# Editing a nanobody against HmoA

The target is the heme-degrading monooxygenase HmoA from Actinomycetes.

Target sequence: MYVAMFWAKVRPEWQNEEYASIGMRMFERASSMPGFVALHKFDVPDGRELAIAYFETAEAMDAWYHDPEHRAVQVLGRQEILEDYTIEILEMTRSYTKSSSTFTHTDEEQRAADRVVGEARAS

Starting nanobody, numbered sequentially along the chain: EVQLVESGGGLVQPGGSLRLSCAASGFISNIRFTGWFRQAPGQEREFVALIVFRTDTTDYEDSAKGRFTISRDNAKNTVYLQMNSLKPEDTGVYFCAAFVFNRAVVKTSMYWGQGTQVTVSS

Computed backbone of the complex, before any changes:
């Protein structure tokens, strides 16, 4: 599982319905890509926007980043929409929920995962 | 709806030049930017150049910088790609694309032309 974290500071003149519609178009494109798992978007308290995209494989994520419509939006983002941005690419090494019935874990692995989930919710 | 028609492709020798045209028709007042993309056989469609209509700001893929120039003629509703110092690696089908925002329905869409073949060969 590969995860892309996109931290963005949108220029004030782009904080509008046009930008929102671009975001909706990109979600539509991403959700139709082979190997797409999920995309979540958040307003960060410091005024930034955070998008988190999940893909099954590195190849699926690369295909998304090379999608022609997404590539054009990335260029527009760099030139016009965004004051600043950071992209973080992560490989997920483990994942489970409050119920671990779908995974086989050691007790230590389960305790570590519970701490991570608890900390993320408390943030 | 927006329709895009590319023209100006052809066969050219390495070091040569071509000028591609992208004529737009339909609801063209809603176009926010127009770009050029290319696709070599067996390859994904890749970004080449883009022009933002509000500011005439341009951007280029690294391999196109210094060789290609995107421009527009608003009176003719046409965007051009001047391609100089062409290399065999530039061979492919060149597509024009327009990014359109329809304010009445708050919807963004991307429209594509049919493509024009560019072949750079000795």

Every structure and effect described here comes from computer prediction of the interface, not from measurement.

1. The edit F101->I changes a phenylalanine in the binder's CDR3 loop that rests against target E18 and S21. The candidate ranks worse than the starting design, which remains the running best. Isoleucine touches target E18 and I22 but not S21, while binder R103 gains a salt bridge to E18 and binder R32 stops packing there. A branched side chain may cover this helix surface less well than a flat ring.

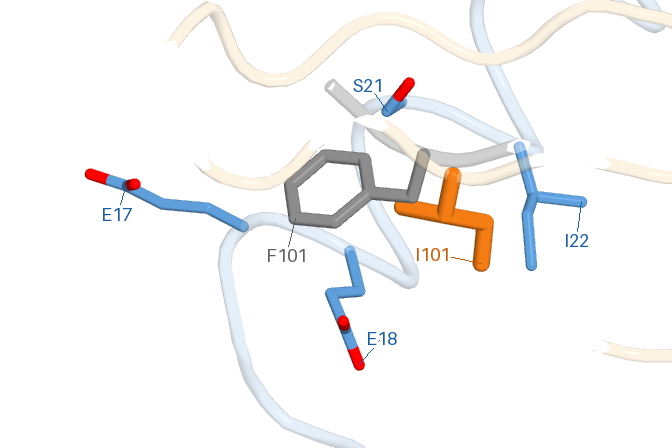
F101->I beside target E17, E18, S21 and I22, with the old side chain in gray, the new one in orange and target residues in blue. Throughout, dashed lines are the polar contacts of just the one model drawn; the text goes by what most predictions agree on, which may be fewer bonds.

2. F101->H puts a smaller, polar ring in place of the same phenylalanine over target E18 and S21. Predicted binding is weaker, so F101 stays. Histidine keeps the E18 contact and hydrogen-bonds to S21, and binder M110 reaches target A72. The added hydrogen bond apparently does not make up for losing the larger ring.

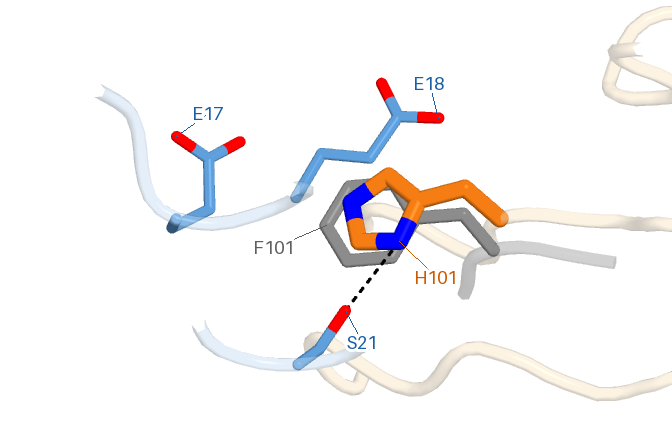
F101->H with target E17, E18 and S21.

3. T55->R/T108->S changes two binder threonines: T55 in CDR2 hydrogen-bonds to target E80, while T108 in CDR3 hydrogen-bonds to target S21 and lies against S21, I22 and R25. The candidate ranks better and becomes the running best. Arginine forms a salt bridge with E80, serine keeps the S21 and I22 contacts without touching R25, and binder T57 gains a hydrogen bond to target Q79. Charge pairing, an easier fit for serine, or both could be responsible.

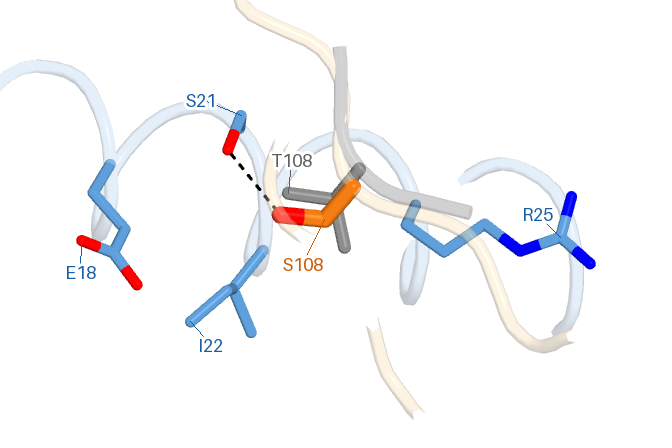
T108->S with target E18, S21, I22 and R25.

4. In the binder's CDR2, T57->L replaces the threonine that now hydrogen-bonds to target Q79. The edit is predicted to be deleterious and is dropped. Leucine lies against target Q79 and E80, but its side chain cannot hydrogen-bond, which probably makes it a poorer partner for these polar residues.

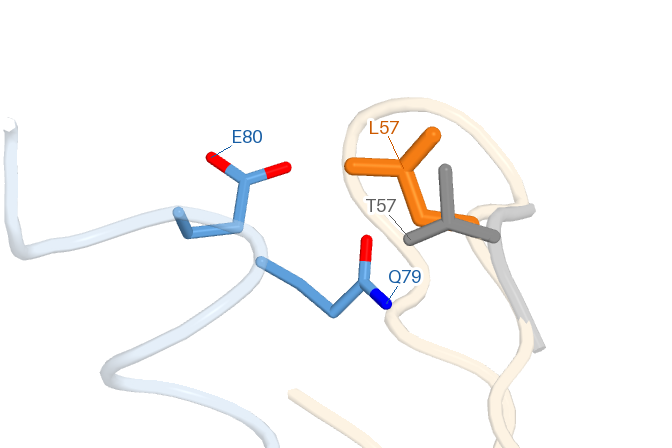
T57->L with target Q79 and E80.

5. R54->N replaces a binder CDR2 arginine that leans on target E80 and forms a salt bridge with it. Predicted binding is stronger, and the edit joins the running best. Asparagine stays against E80 and hydrogen-bonds to it, while binder framework residue F37 gains contact with target A72. Since binder R55 already pairs with E80, a second long, positive side chain may be less useful than a compact neutral one.

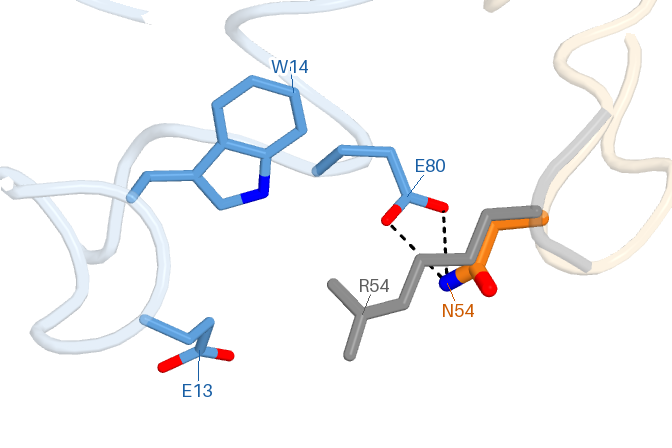
R54->N with target E13, W14 and E80.

6. R32->L/M110->L changes the binder's CDR1 arginine, packed against and salt-bridged to target E18, and a CDR3 methionine touching target E69. This candidate is a poorer predicted binder and is set aside. Binder L32 touches target E18, I22 and L76, and L110 still meets E69. The E18 salt bridge is gone, as is a hydrogen bond from binder R55 to the backbone of target Q79. Losing the charge pair is a plausible cause, though neither edit is tested alone.

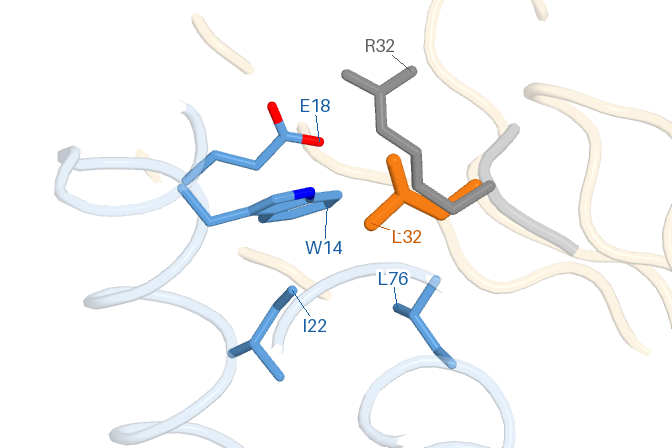
R32->L with target W14, E18, I22 and L76.

7. S108->T restores the original CDR3 threonine where the binder's serine hydrogen-bonds to target S21 and sits against S21 and I22. The candidate ranks far worse, so serine stays. Threonine keeps those contacts and adds target R25, but binder F33 and F37 lose target V73 and A72, respectively, and binder R103 loses a salt bridge to target E17. One extra methyl group seems to disturb how the wider interface seats, suggesting that serine contributes to the gain in candidate 3.

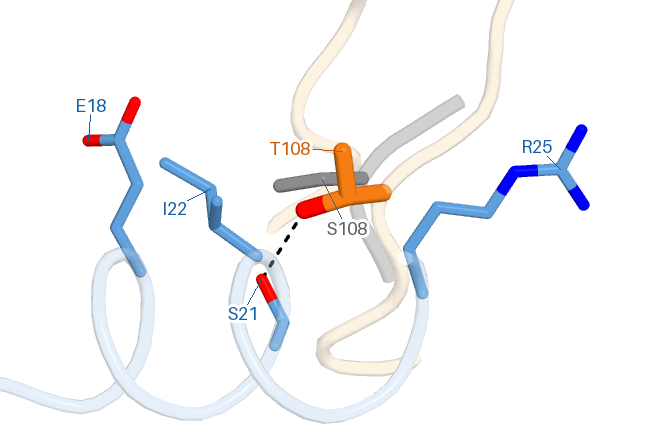
S108->T with target E18, S21, I22 and R25.

8. F33->Y/R55->K alters a binder CDR1 ring lying on target A72, V73 and L76, and the CDR2 arginine that bonds to target E80 and the Q79 backbone. The pair is predicted to be severely damaging and is not kept. Tyrosine loses V73, lysine only grazes E80, and binder N54 also lets go of E80, although binder T57 and D59 gain hydrogen bonds nearby. A hydroxyl may be unwelcome on the nonpolar patch, or lysine may fail to reproduce arginine's bonding.

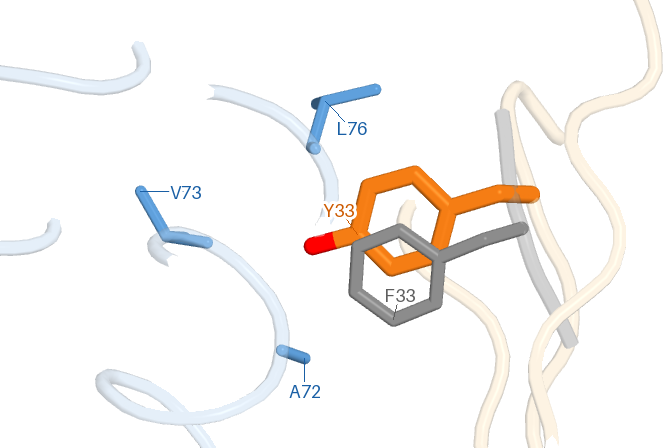
F33->Y with target A72, V73 and L76.

9. L50->F enlarges a binder CDR2 side chain that sits on target A72 and V75. Predicted binding is much weaker, and leucine is retained. Phenylalanine touches the same two residues, but the surroundings rearrange: some packing is gained, while binder F33 loses target V73, F37 loses target A72, and T57 loses its hydrogen bond to target Q79. The ring is probably too bulky to fit without displacing its neighbors.

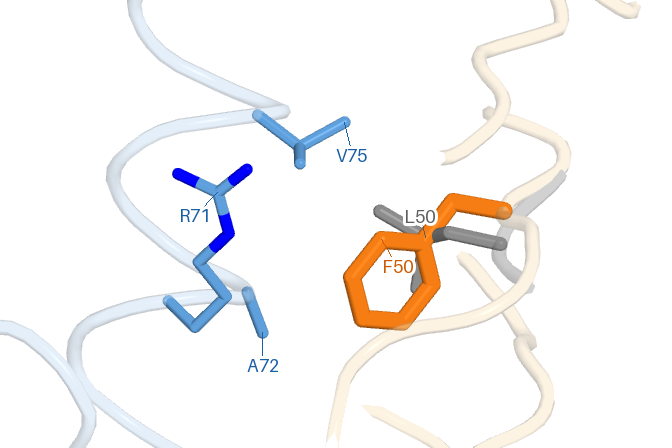
L50->F with target R71, A72 and V75.

10. V52->L/F101->Y changes a binder CDR2 valine touching target E80 and the CDR3 ring now lying over target E17, E18 and S21. The result is a better predicted binder, and both edits are carried forward. Leucine spans target L76, Q79 and E80, while tyrosine keeps E18 and S21. Binder N54 and R55 lose their polar bonds to the target, so broader packing by leucine may outweigh those bonds, although tyrosine's share cannot be separated out.

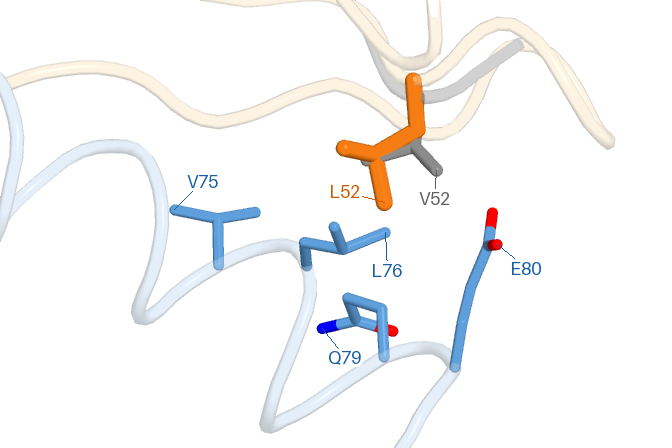
V52->L with target V75, L76, Q79 and E80.

11. L50->K/S108->F replaces the binder leucine on target A72 and V75 and the serine nestled against target S21 and I22. The candidate ranks far worse and is discarded. The prediction settles on no reliable arrangement of the complex, so new contacts cannot be assigned. A charge on a nonpolar patch and a large ring in a tight space are both plausible liabilities.

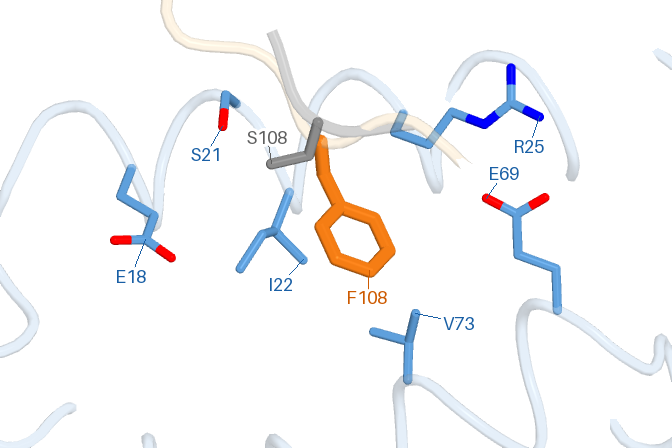
S108->F with target E18, S21, I22, R25, E69 and V73, the variant laid onto the earlier design's pose.

12. L52->K/F99->W changes the binder leucine spanning target L76, Q79 and E80, and a CDR3 phenylalanine bridging target I22 and V73. Predicted binding is far weaker, leaving the running best unchanged. Lysine hydrogen-bonds to Q79 and forms a salt bridge with E80, and tryptophan adds target R25 and M26. However, binder F33 loses target V73 and L76, and binder R32 stops packing against target E18. The new contacts may come at the expense of more valuable ones.

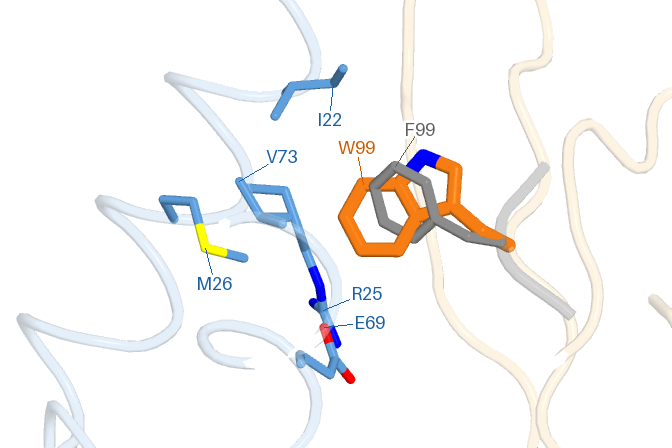
F99->W with target I22, R25, M26, E69 and V73.

13. F99->Y/M110->G edits two binder CDR3 residues, the ring on target I22 and V73 and the methionine on target E69. Together they are predicted to be strongly deleterious, and neither is kept. Tyrosine adds target R25, but glycine hardly reaches R25 or E69. Binder F33 loses V73, N54 loses target E80, and D59 loses its salt bridge to target R71. The added hydroxyl, the missing side chain or a more flexible loop could each contribute.

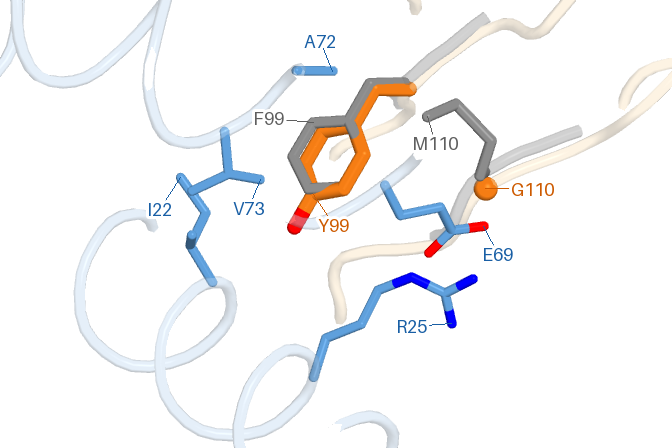
F99->Y/M110->G with target I22, R25, E69, A72 and V73.

14. Y101->A/S108->T replaces the binder ring covering target E18 and S21, along with the serine beside target S21 and I22. This is a much poorer predicted binder, so the running best stands. No dependable binding geometry emerges. Because the threonine edit is already very costly by itself in candidate 7, this result says little about alanine alone.

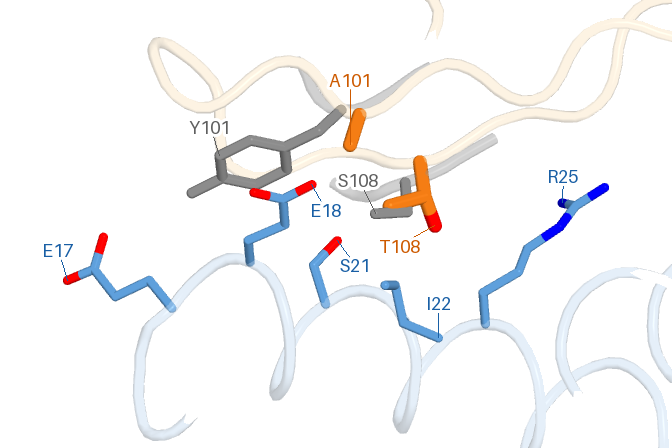
Y101->A/S108->T with target E17, E18, S21, I22 and R25.

15. R32->H/F99->W exchanges the binder arginine paired with target E18 and the phenylalanine on target I22 and V73. The candidate ranks worse and is not adopted. Histidine makes a hydrogen bond to E18 in place of the salt bridge, and tryptophan spreads further onto target R25, M26 and E69. Binder D59 loses its salt bridge to target R71, and binder F33 loses V73, as in candidate 12. Crowding by tryptophan and the lost charge are both possible reasons.

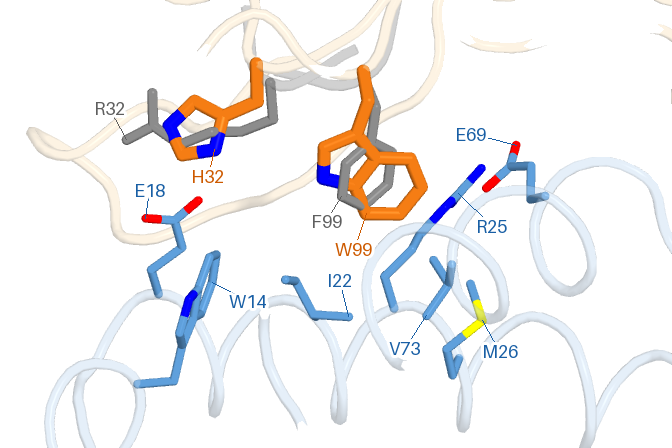
R32->H/F99->W with target W14, E18, I22, R25, M26, E69 and V73.

16. L50->D/S108->R places charges where the binder's leucine meets target A72 and V75 and its serine meets target S21 and I22. The combination is predicted to be highly damaging and is dropped. Aspartate pairs with target R71 and arginine with target E18, but the binder shifts, its R32 leaving E18 for target E80. These salt bridges probably reflect a rearrangement to accommodate side chains that do not suit the earlier fit.

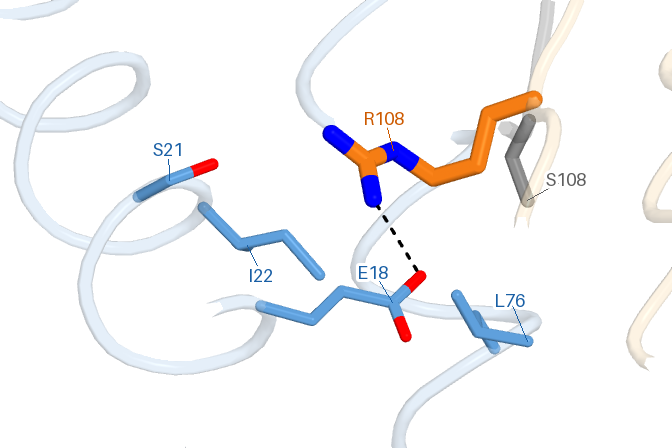
S108->R with target E18, S21, I22 and L76, the old binder laid onto the new pose.

17. F33->L/N54->H replaces the binder ring on target A72, V73 and L76 and the asparagine resting against target E80. The pair is predicted to be about neutral, and the running best is retained. Leucine touches only A72, histidine stays against E80, and binder M110 gains target P68. The contacts do not readily explain why losing the ring's packing costs so little; the edits may offset each other.

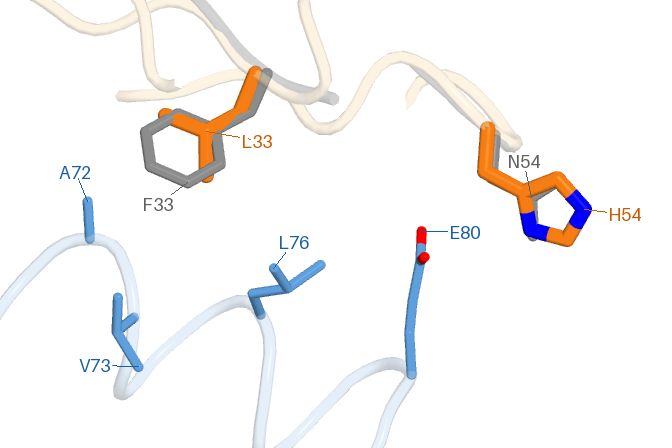
F33->L/N54->H with target A72, V73, L76 and E80.

18. S108->G removes the binder side chain that hydrogen-bonds to target S21 and fits against S21 and I22. Predicted binding is much weaker, so serine remains. Glycine only brushes target S21 and R25, and binder F33 and F99 both lose target V73. Small size alone seems insufficient: serine probably helps position the loop through its hydrogen bond, while glycine allows more motion.

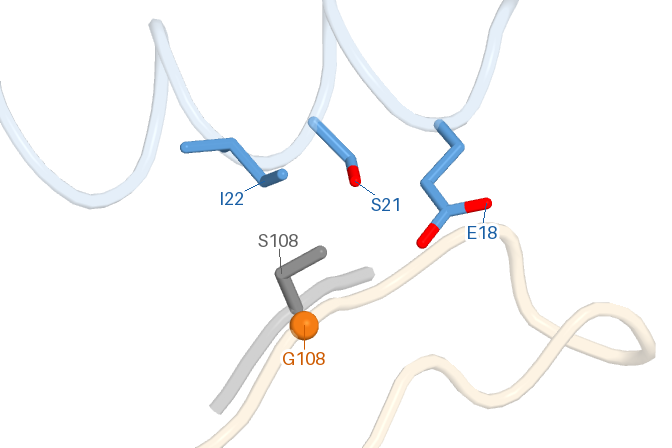
S108->G with target E18, S21 and I22.

The best design overall is candidate 10, which carries V52->L/R54->N/T55->R/F101->Y/T108->S. It ranks far better than the starting nanobody, and its interface is predicted with confidence.

Final sequence: EVQLVESGGGLVQPGGSLRLSCAASGFISNIRFTGWFRQAPGQEREFVALILFNRDTTDYEDSAKGRFTISRDNAKNTVYLQMNSLKPEDTGVYFCAAFVYNRAVVKSSMYWGQGTQVTVSS

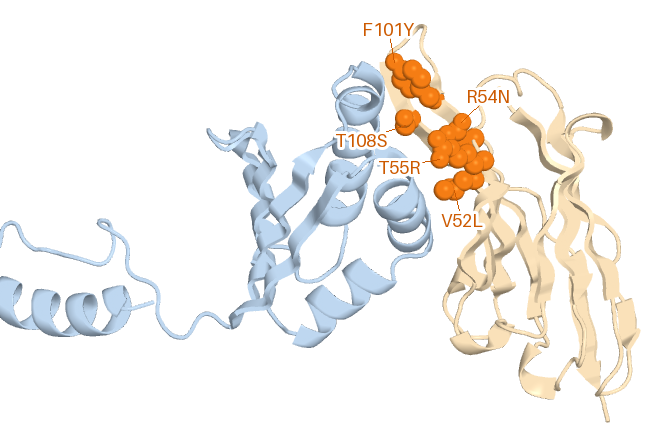
The whole final complex, with the target in pale blue, the binder in pale orange and the side chains that differ from the start as orange spheres.

The predictions favor a binder that fits closely across two helical stretches of HmoA, E17 to R25 and P68 to E80. On the first, the clearest preference is for serine at binder position 108, small yet able to hydrogen-bond to target S21; threonine and glycine each rank far worse. Binder position 101 favors phenylalanine or tyrosine over target E18 and S21. Binder R32 paired with target E18, F99 bridging target I22 and V73, and M110 on target E69 also look worth keeping, though that evidence comes only from paired edits.

On the second stretch, the predictions favor medium-sized nonpolar side chains bordered by polar ones. Binder L50 suits target A72 and V75, and binder L52, introduced together with Y101, reaches target L76, Q79 and E80. Binder F33 covers the nonpolar patch nearby, although leucine is tolerated there alongside H54. Around target Q79 and E80, the binder does better with threonine than leucine at 57 and, with R55 present, with asparagine than arginine at 54. Binder F37, F47, D59 and V106 also contact the target, but their preferences are untested.

The changes to avoid are extra bulk at binder positions 50 and 108 and, less certainly, charges at 50, 52 or 108 and larger rings at 99. Several candidates gain salt bridges or packing and still rank worse, so the predictions favor side chains that fit the existing interface over those that simply touch more of the target.